Engineer: A lysine on one of the target's helices sits among the antibody's light-chain loops. The target is a DUF1330 domain-containing protein from Acinetobacter, and the binder is an Fv.

Target sequence: MSAYIILIRKELKNKDEMKTYTTLARQASQGFNAEPIVFYGQSIALENIESDGVAIIKFSSMQEAQDWYRSDAYQQAKKHRDLAGEYIVILTEGLS

Starting design: VH: QVQLVQSGAEVKKPGASVKVSCKAFGYTFTSSGIHWVRQAPGQGLEWVGWIRPRSGIARYAQKFQGRVTMTRDTSISTAYMELSRLRSDDTAVYYCARLLFSEGELGYSWGQGTMVTVSS VL: DIQMTQSPSSVSASVGDRVTIACQASQYIYYVVNWYQQRPGKAPQLLIYADDRLQSGVPSRFSGSGSGTDFTLTINSLQPEDFATYYCQQDLIHLWTFGGGTKLEIK

In silico complex, binder last:
Amino acid sequence: MSAYIILIRKELKNKDEMKTYTTLARQASQGFNAEPIVFYGQSIALENIESDGVAIIKFSSMQEAQDWYRSDAYQQAKKHRDLAGEYIVILTEGLS
Amino acid sequence: QVQLVQSGAEVKKPGASVKVSCKAFGYTFTSSGIHWVRQAPGQGLEWVGWIRPRSGIARYAQKFQGRVTMTRDTSISTAYMELSRLRSDDTAVYYCARLLFSEGELGYSWGQGTMVTVSS
Amino acid sequence: DIQMTQSPSSVSASVGDRVTIACQASQYIYYVVNWYQQRPGKAPQLLIYADDRLQSGVPSRFSGSGSGTDFTLTINSLQPEDFATYYCQQDLIHLWTFGGGTKLEIK
Repeated sequence: MSAYIILIRKELKNKDEMKTYTTLARQASQGFNAEPIVFYGQSIALENIESDGVAIIKFSSMQEAQDWYRSDAYQQAKKHRDLAGEYIVILTEGLS
Repeated sequence: QVQLVQSGAEVKKPGASVKVSCKAFGYTFTSSGIHWVRQAPGQGLEWVGWIRPRSGIARYAQKFQGRVTMTRDTSISTAYMELSRLRSDDTAVYYCARLLFSEGELGYSWGQGTMVTVSS
Repeated sequence: DIQMTQSPSSVSASVGDRVTIACQASQYIYYVVNWYQQRPGKAPQLLIYADDRLQSGVPSRFSGSGSGTDFTLTINSLQPEDFATYYCQQDLIHLWTFGGGTKLEIK
């Protein structure tokens, strides 16, 4: 079953840290079956949330996504994400 | 201390195969992917493919699909690119490259290049 | 596939000139455009990453700009060491695509 990490950026606070984070996070995925399918393109908050950017990363399984999230490489990237802005991050299973 | 060291120059006949190695030093080999890029004399940079050392899964540029194989040996921290059914227009310098991270700064570490000459 | 169309293919300029190199992506991309300098006989060196972020150790006369489909590398006061070939590159899905290159020659 495919899995999806959904990252909703509620507020961008530091553009330089954001650029560091996105670069490191993409590198952290190199050891995993991960594919960015949405990557901060145009997005519109239609209801009940403020957001200025969305990324969605498809993984081959829930386990693969969890291993990526817990990896040292991703956790190093996340230190920059924490400085870059406020996020909601959800891992969810897909239909297939 | 991070280095990618490639195997030496090769001269091949059309129809042969070549296997170029890229040995990694100074970091955990499975922590980042290895890209392969070539450059024919007087030409631009051309991406050949990428391998994930942790899984061994590789992706290739469409142009090379069916002729290129990328592998690795994690016990000796070495990535390989093998190109088969060589033709004269495969003559190029072949580079391996990986992401370098230091103190919040990014870059790519590139190998020194391997000249592959295909001559009739 | 995301194609990167780079222009011009060559430019002749004098020391002190301002040079602008353009790159167009075949679809909207963000945060994932890099610029490289390559001197003859050497591996490429990163100048700009994440569209407009200057790599450490690169002189401030280099700058990147753009977003979406249109990206630009600018050299504001050309120096003798800047005569090289320049490439744009996209890195969105770890499938690299390079622009065709721009050879910068001294006049």

How do the two meet?

Analyst: Every structure and outcome here is computed, with nothing measured at the bench. Binder residues carry H: or L: for the heavy or light chain, target residues have no prefix, and numbering is sequential along each chain.

That lysine is K19, and it forms a salt bridge with L:D52. Further along the helix, R26 pairs with L:D91, while CDR-H3 lies against T23, L24 and Q27. The light chain also covers F39 on a strand, and CDR-H1 and CDR-H2 meet the loop that begins at Q30. This design is the current lead until a variant outranks it.

Engineer: What does L:D52F do in CDR-L2?

Analyst: It ranks worse than the current lead. Phenylalanine has no charge to replace the aspartate's pairing with K19, which is the likely cost. The variant has no reliable modelled pose, so where the ring goes is unknown.

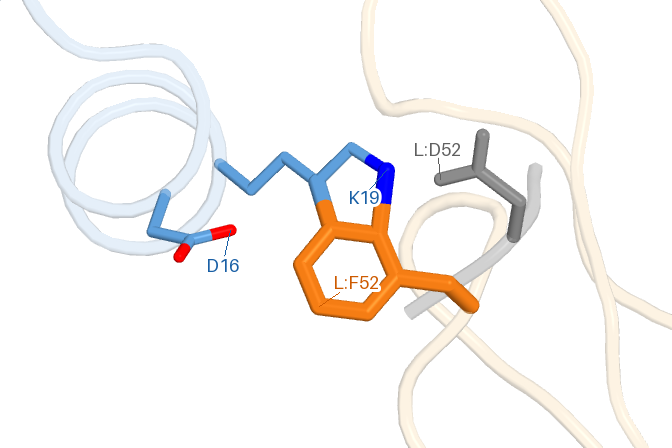
L:D52F near D16 and K19, with the old side chain in gray, the new one in orange and target residues in blue. These views use one predicted model apiece and draw its polar contacts as dashes; the discussion ignores those that don't recur across predictions.

Engineer: And L:L92P in CDR-L3?

Analyst: That mutation is predicted to impair binding. The leucine rests against F39, a good nonpolar match. Proline reaches less far and constrains the backbone, and either could matter, but the complex is too uncertain to tell.

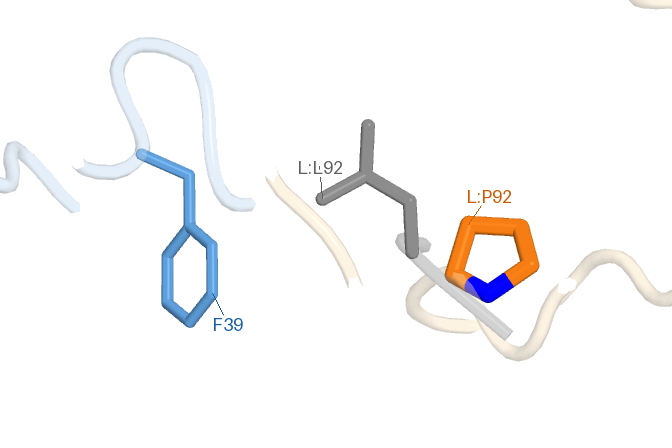
L:L92P beside the target's F39.

Engineer: How does L:R53K fare?

Analyst: It underperforms in silico. This CDR-L2 arginine lies along K19 and hydrogen bonds to T20 and the backbone of D16. Lysine keeps the charge but lacks the broad guanidinium group that can bridge separate acceptors. That explanation is an inference, since the lysine's own contacts are unresolved.

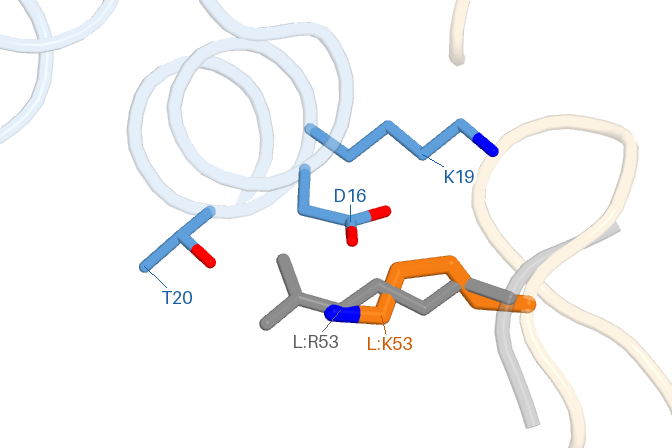
L:R53K with the target's D16, K19 and T20.

Engineer: What about L:D52R?

Analyst: It is predicted to destabilize the complex. The acid that pairs with K19 becomes a positive side chain, so repulsion plausibly replaces attraction. No dependable structure emerges to confirm that.

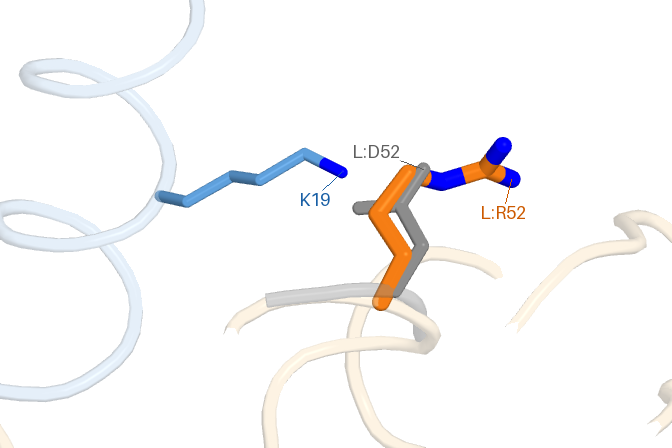
L:D52R next to the target's K19.

Engineer: In CDR-H1, what comes of H:S32D?

Analyst: The variant ranks worse. The serine only grazes Q30, and the aspartate cannot be placed with confidence, so the contacts do not explain the result.

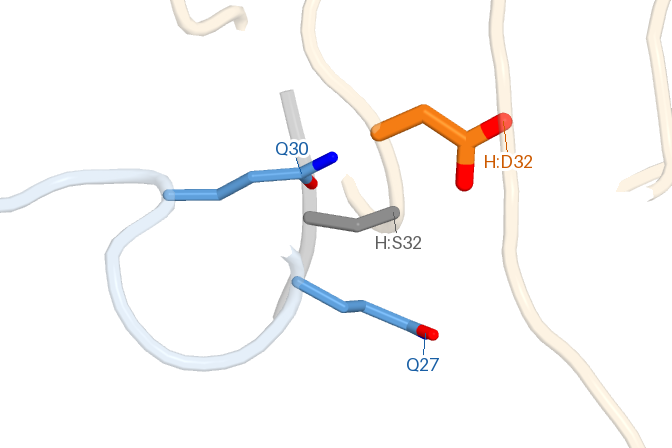
H:S32D near the target's Q27 and Q30.

Engineer: How does L:D52E compare?

Analyst: It underperforms the current lead in silico. Glutamate could in principle make the same salt bridge to K19, yet the variant has no trustworthy pose. Charge alone seems insufficient here, and the shorter reach of aspartate may matter too.

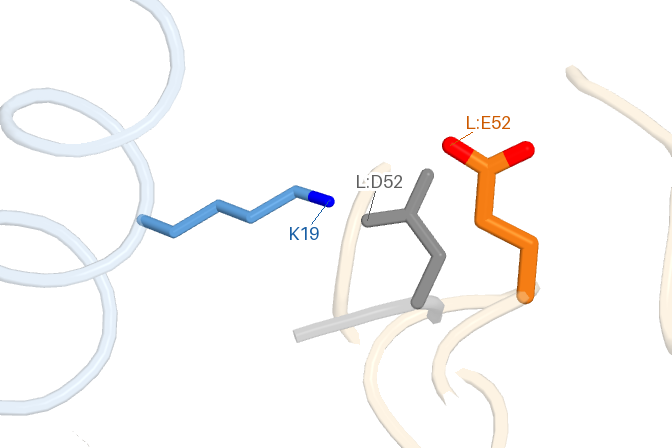
L:D52E alongside the target's K19.

Engineer: What happens with H:L106M + L:D52W?

Analyst: Together they are predicted to impair binding. H:L106 in CDR-H3 sits against T23 and L24, and methionine trades its branched shape for a more flexible chain. Tryptophan removes the acid facing K19. The new contacts are uncertain, and although the other L:D52 variants make tryptophan a suspect, the effect of methionine is not isolated.

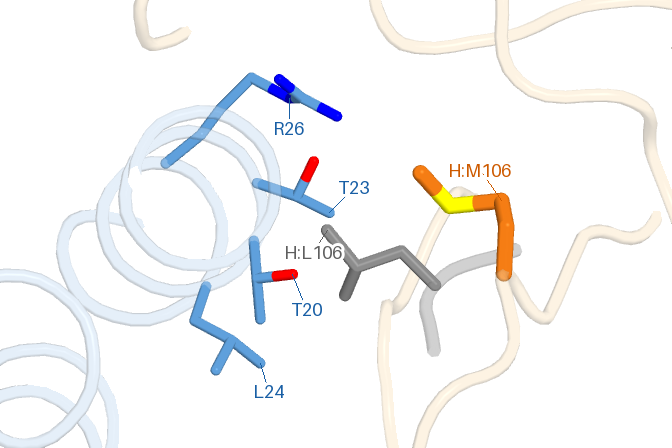
H:L106M among the target's T20, T23, L24 and R26.

Engineer: And H:G33N + L:L92W?

Analyst: This pair ranks worse, leaving the starting design as the current lead. H:G33 in CDR-H1 hydrogen bonds to Q30 through its backbone, and L:L92 touches F39. Both mutations add bulk where the chains already meet, so crowding is possible, but there is no firm pose and neither can be blamed separately.

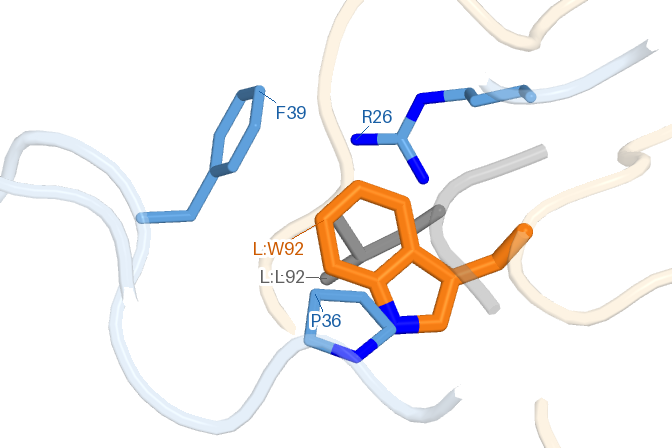
L:L92W with the target's R26, P36 and F39.

Engineer: What does H:G104N do in CDR-H3?

Analyst: It ranks better and becomes the current lead. Neither the glycine nor the asparagine holds a steady contact with the target in this comparison, and H:F101 loses its packing against L24, so the contacts do not account for the gain. Replacing a flexible glycine might restrain the loop, but that is conjecture.

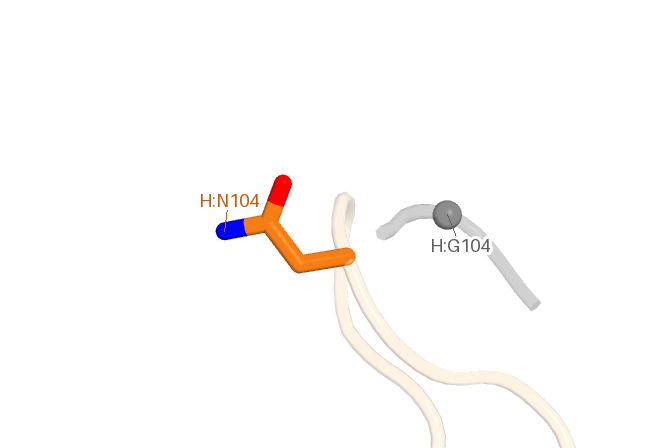
H:G104N, with no target residue near enough to be drawn.

Engineer: With H:G104N carried forward, how does L:Y31L + L:H94D fare?

Analyst: It ranks about level with the current lead and is not kept. In that lead, L:Y31 of CDR-L1 hydrogen bonds to R9 and touches M18, K19, T22, F39 and Y40. Leucine retains only M18, K19 and T22, on the helix. L:H94 in CDR-L3 brushes R26, S29 and Q30, whereas aspartate makes no lasting contact.

Elsewhere, the backbone of L:A50 loses its hydrogen bond to K19, while L:Y30 picks one up with R9, which may offset some of the losses.

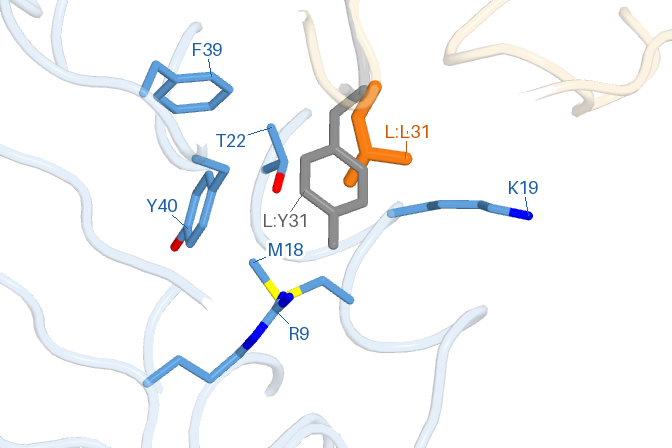
L:Y31L with the target's R9, M18, K19, T22, F39 and Y40.

Engineer: What about H:R54N + L:L92P?

Analyst: The combination is predicted to destabilize the complex. H:R54 in CDR-H2 rests on G31 and hydrogen bonds to its backbone, while the shorter asparagine hardly reaches it. The proline still touches F39, but the binder shifts. H:R52 gains contacts with G31 and F32 and a salt bridge with E64, yet loses its bond to the A34 backbone. L:Y31 lets go of R9, and L:Y28 of Q42. Proline also ranks worse alone, so the asparagine's share is unclear.

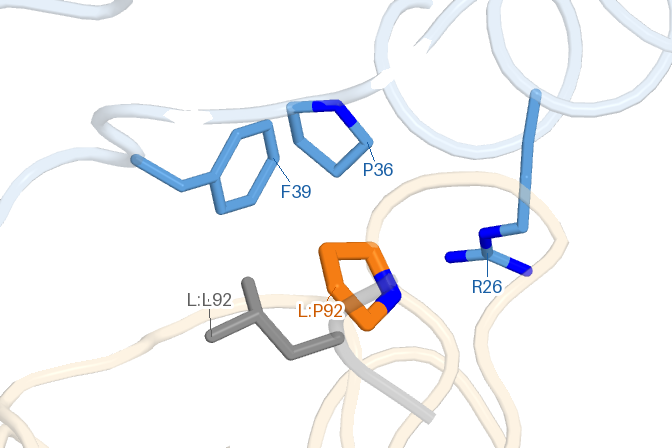
L:L92P near the target's R26, P36 and F39.

Engineer: How does L:D52R behave now that H:G104N is present?

Analyst: It ranks far worse than the current lead. Again the acidic partner of K19 is gone and no credible pose is found. Placing like charges together appears unfavorable in both backgrounds.

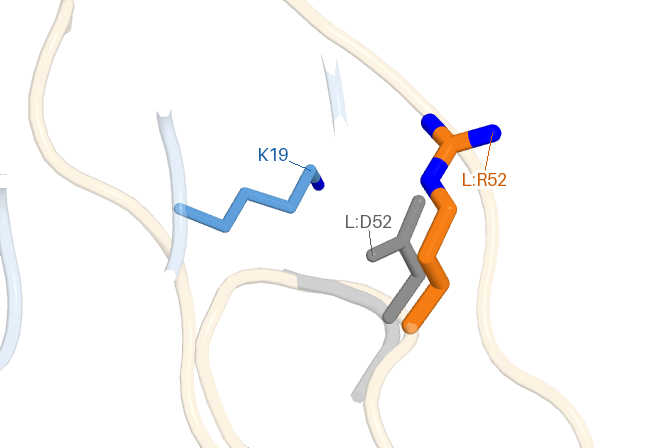
L:D52R beside the target's K19.

Engineer: What comes of L:V32L + L:H94L?

Analyst: Predicted binding is essentially unchanged, and the current lead stays. L:V32 in CDR-L1 touches F39, and the longer leucine reaches R26 as well. Leucine at L:94 gives up the histidine's glancing contacts. L:Y30 gains R9 and F39, and L:Y28 moves from Q42 to G41, but H:R52 and H:R54 lose their hydrogen bonds to the backbones of A34 and G31, respectively. The gains and losses may simply cancel.

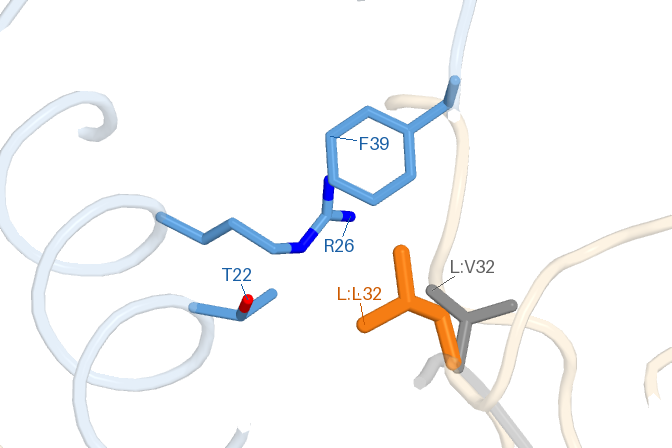
L:V32L with the target's T22, R26 and F39.

Engineer: And L:D52T?

Analyst: It underperforms in silico by a wide margin. Threonine is small and polar, but it cannot form the aspartate's salt bridge with K19. Its placement is uncertain, though the result suggests that compact size without the charge is not enough.

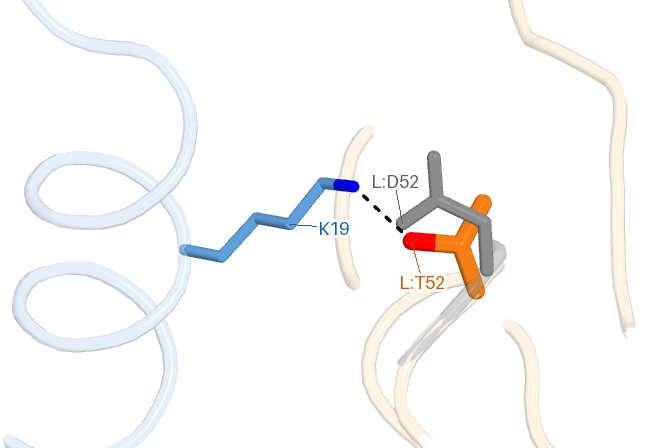
L:D52T next to the target's K19.

Engineer: How does H:E103Y + L:L92F compare?

Analyst: This variant is predicted to impair binding severely. H:E103 in CDR-H3 only skims Q76 and H80, while L:L92 lies against F39. Both become bulky aromatics, and a negative charge is removed. With no reliable structure and neither mutation made alone, the cause stays open.

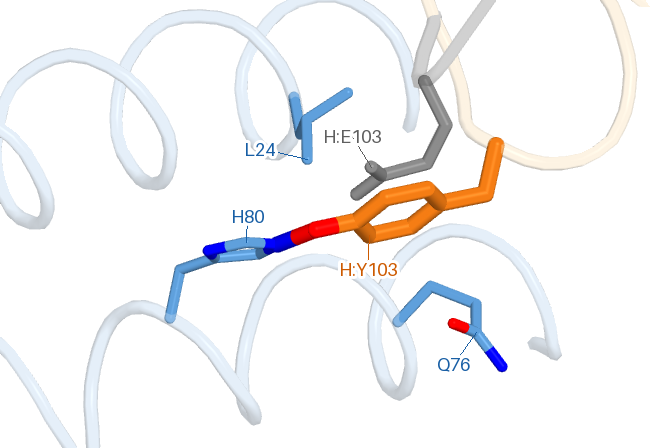
H:E103Y near the target's L24, Q76 and H80.

Engineer: What happens with H:R52N + L:Y30E?

Analyst: It ranks far better and takes over as the current lead. In CDR-H2, H:R52 hydrogen bonds to the backbones of F32 and A34, whereas asparagine bonds to N33 and the backbone of G31. In CDR-L1, glutamate keeps the tyrosine's packing against Y40 and adds a salt bridge with R9.

Around them, H:I57 settles against N33, H:F101 returns to L24, and L:D91 adds packing against R26. L:Y31 loses R9 and F39, and L:Y28 loses Q42. A compact polar residue may fit the target's loop better, and an acid is a natural partner for R9, but the mutations arrive together and neither can take the credit alone.

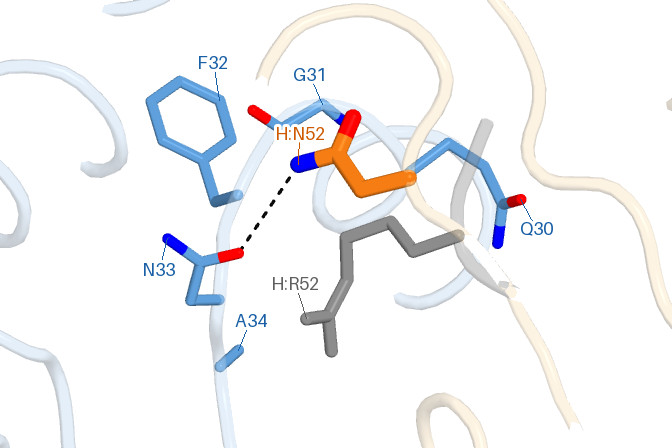
H:R52N with the target's Q30, G31, F32, N33 and A34.

Engineer: On that background, what does H:S55D do?

Analyst: It is predicted to improve binding, and it is kept. Serine and aspartate at this CDR-H2 position both hydrogen bond to N33, but a carboxylate may be the stronger acceptor. H:L99 and H:L106 also gain packing against R26, and L:I93 takes over from L:H94 against S29, so part of the benefit could lie in those adjustments.

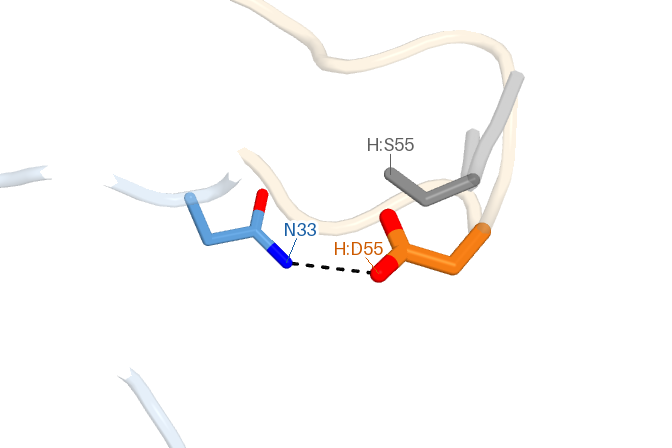
H:S55D beside the target's N33.

Engineer: Which design ranks best overall?

Analyst: The one carrying H:R52N + H:S55D + H:G104N + L:Y30E. It far outperforms the starting design in silico, and its interface is predicted with confidence. In that complex, H:N104 does rest against L24.

Final design: VH: QVQLVQSGAEVKKPGASVKVSCKAFGYTFTSSGIHWVRQAPGQGLEWVGWINPRDGIARYAQKFQGRVTMTRDTSISTAYMELSRLRSDDTAVYYCARLLFSENELGYSWGQGTMVTVSS VL: DIQMTQSPSSVSASVGDRVTIACQASQYIEYVVNWYQQRPGKAPQLLIYADDRLQSGVPSRFSGSGSGTDFTLTINSLQPEDFATYYCQQDLIHLWTFGGGTKLEIK

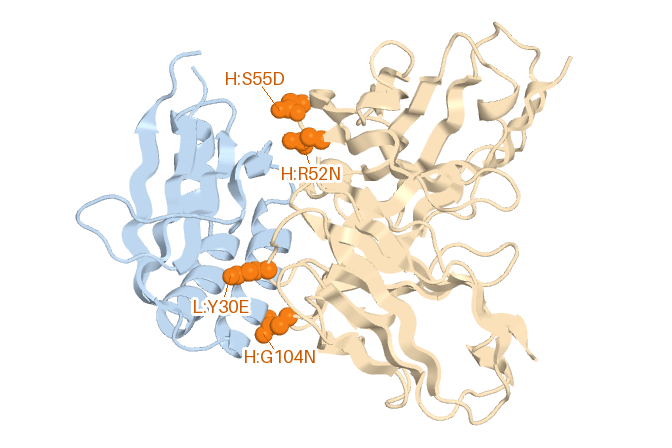
The whole final complex, with the target in pale blue, the binder in pale orange and side chains that differ from the start as orange spheres.

Engineer: So what does this target want from a binder?

Analyst: The predictions favor acids facing its basic residues: L:D52 at K19, L:D91 at R26 and L:E30 at R9. The evidence is strongest for L:D52, where even glutamate ranks worse. Support for L:E30 comes from a paired mutation, and for L:D91 from modelled contacts alone. Arginine is preferred over lysine at L:53, where it bonds to D16 and T20.

Along the loop from Q30 to A34, they favor short hydrogen-bonding side chains, with H:N52 and H:D55 meeting N33 and the backbone of H:G33 meeting Q30. Nonpolar packing fills out the site, with H:L99, H:F101 and H:L106 on the helix and L:V32 and L:L92 on F39. L:Y31, L:V32 and L:H94 appear to have some latitude, at least in the pairs examined.

The changes to avoid are replacing the aspartate at L:52, lysine at L:53, aspartate at H:32 and proline at L:92. Large aromatics at L:92 also look unfavorable, though they appear only alongside other mutations.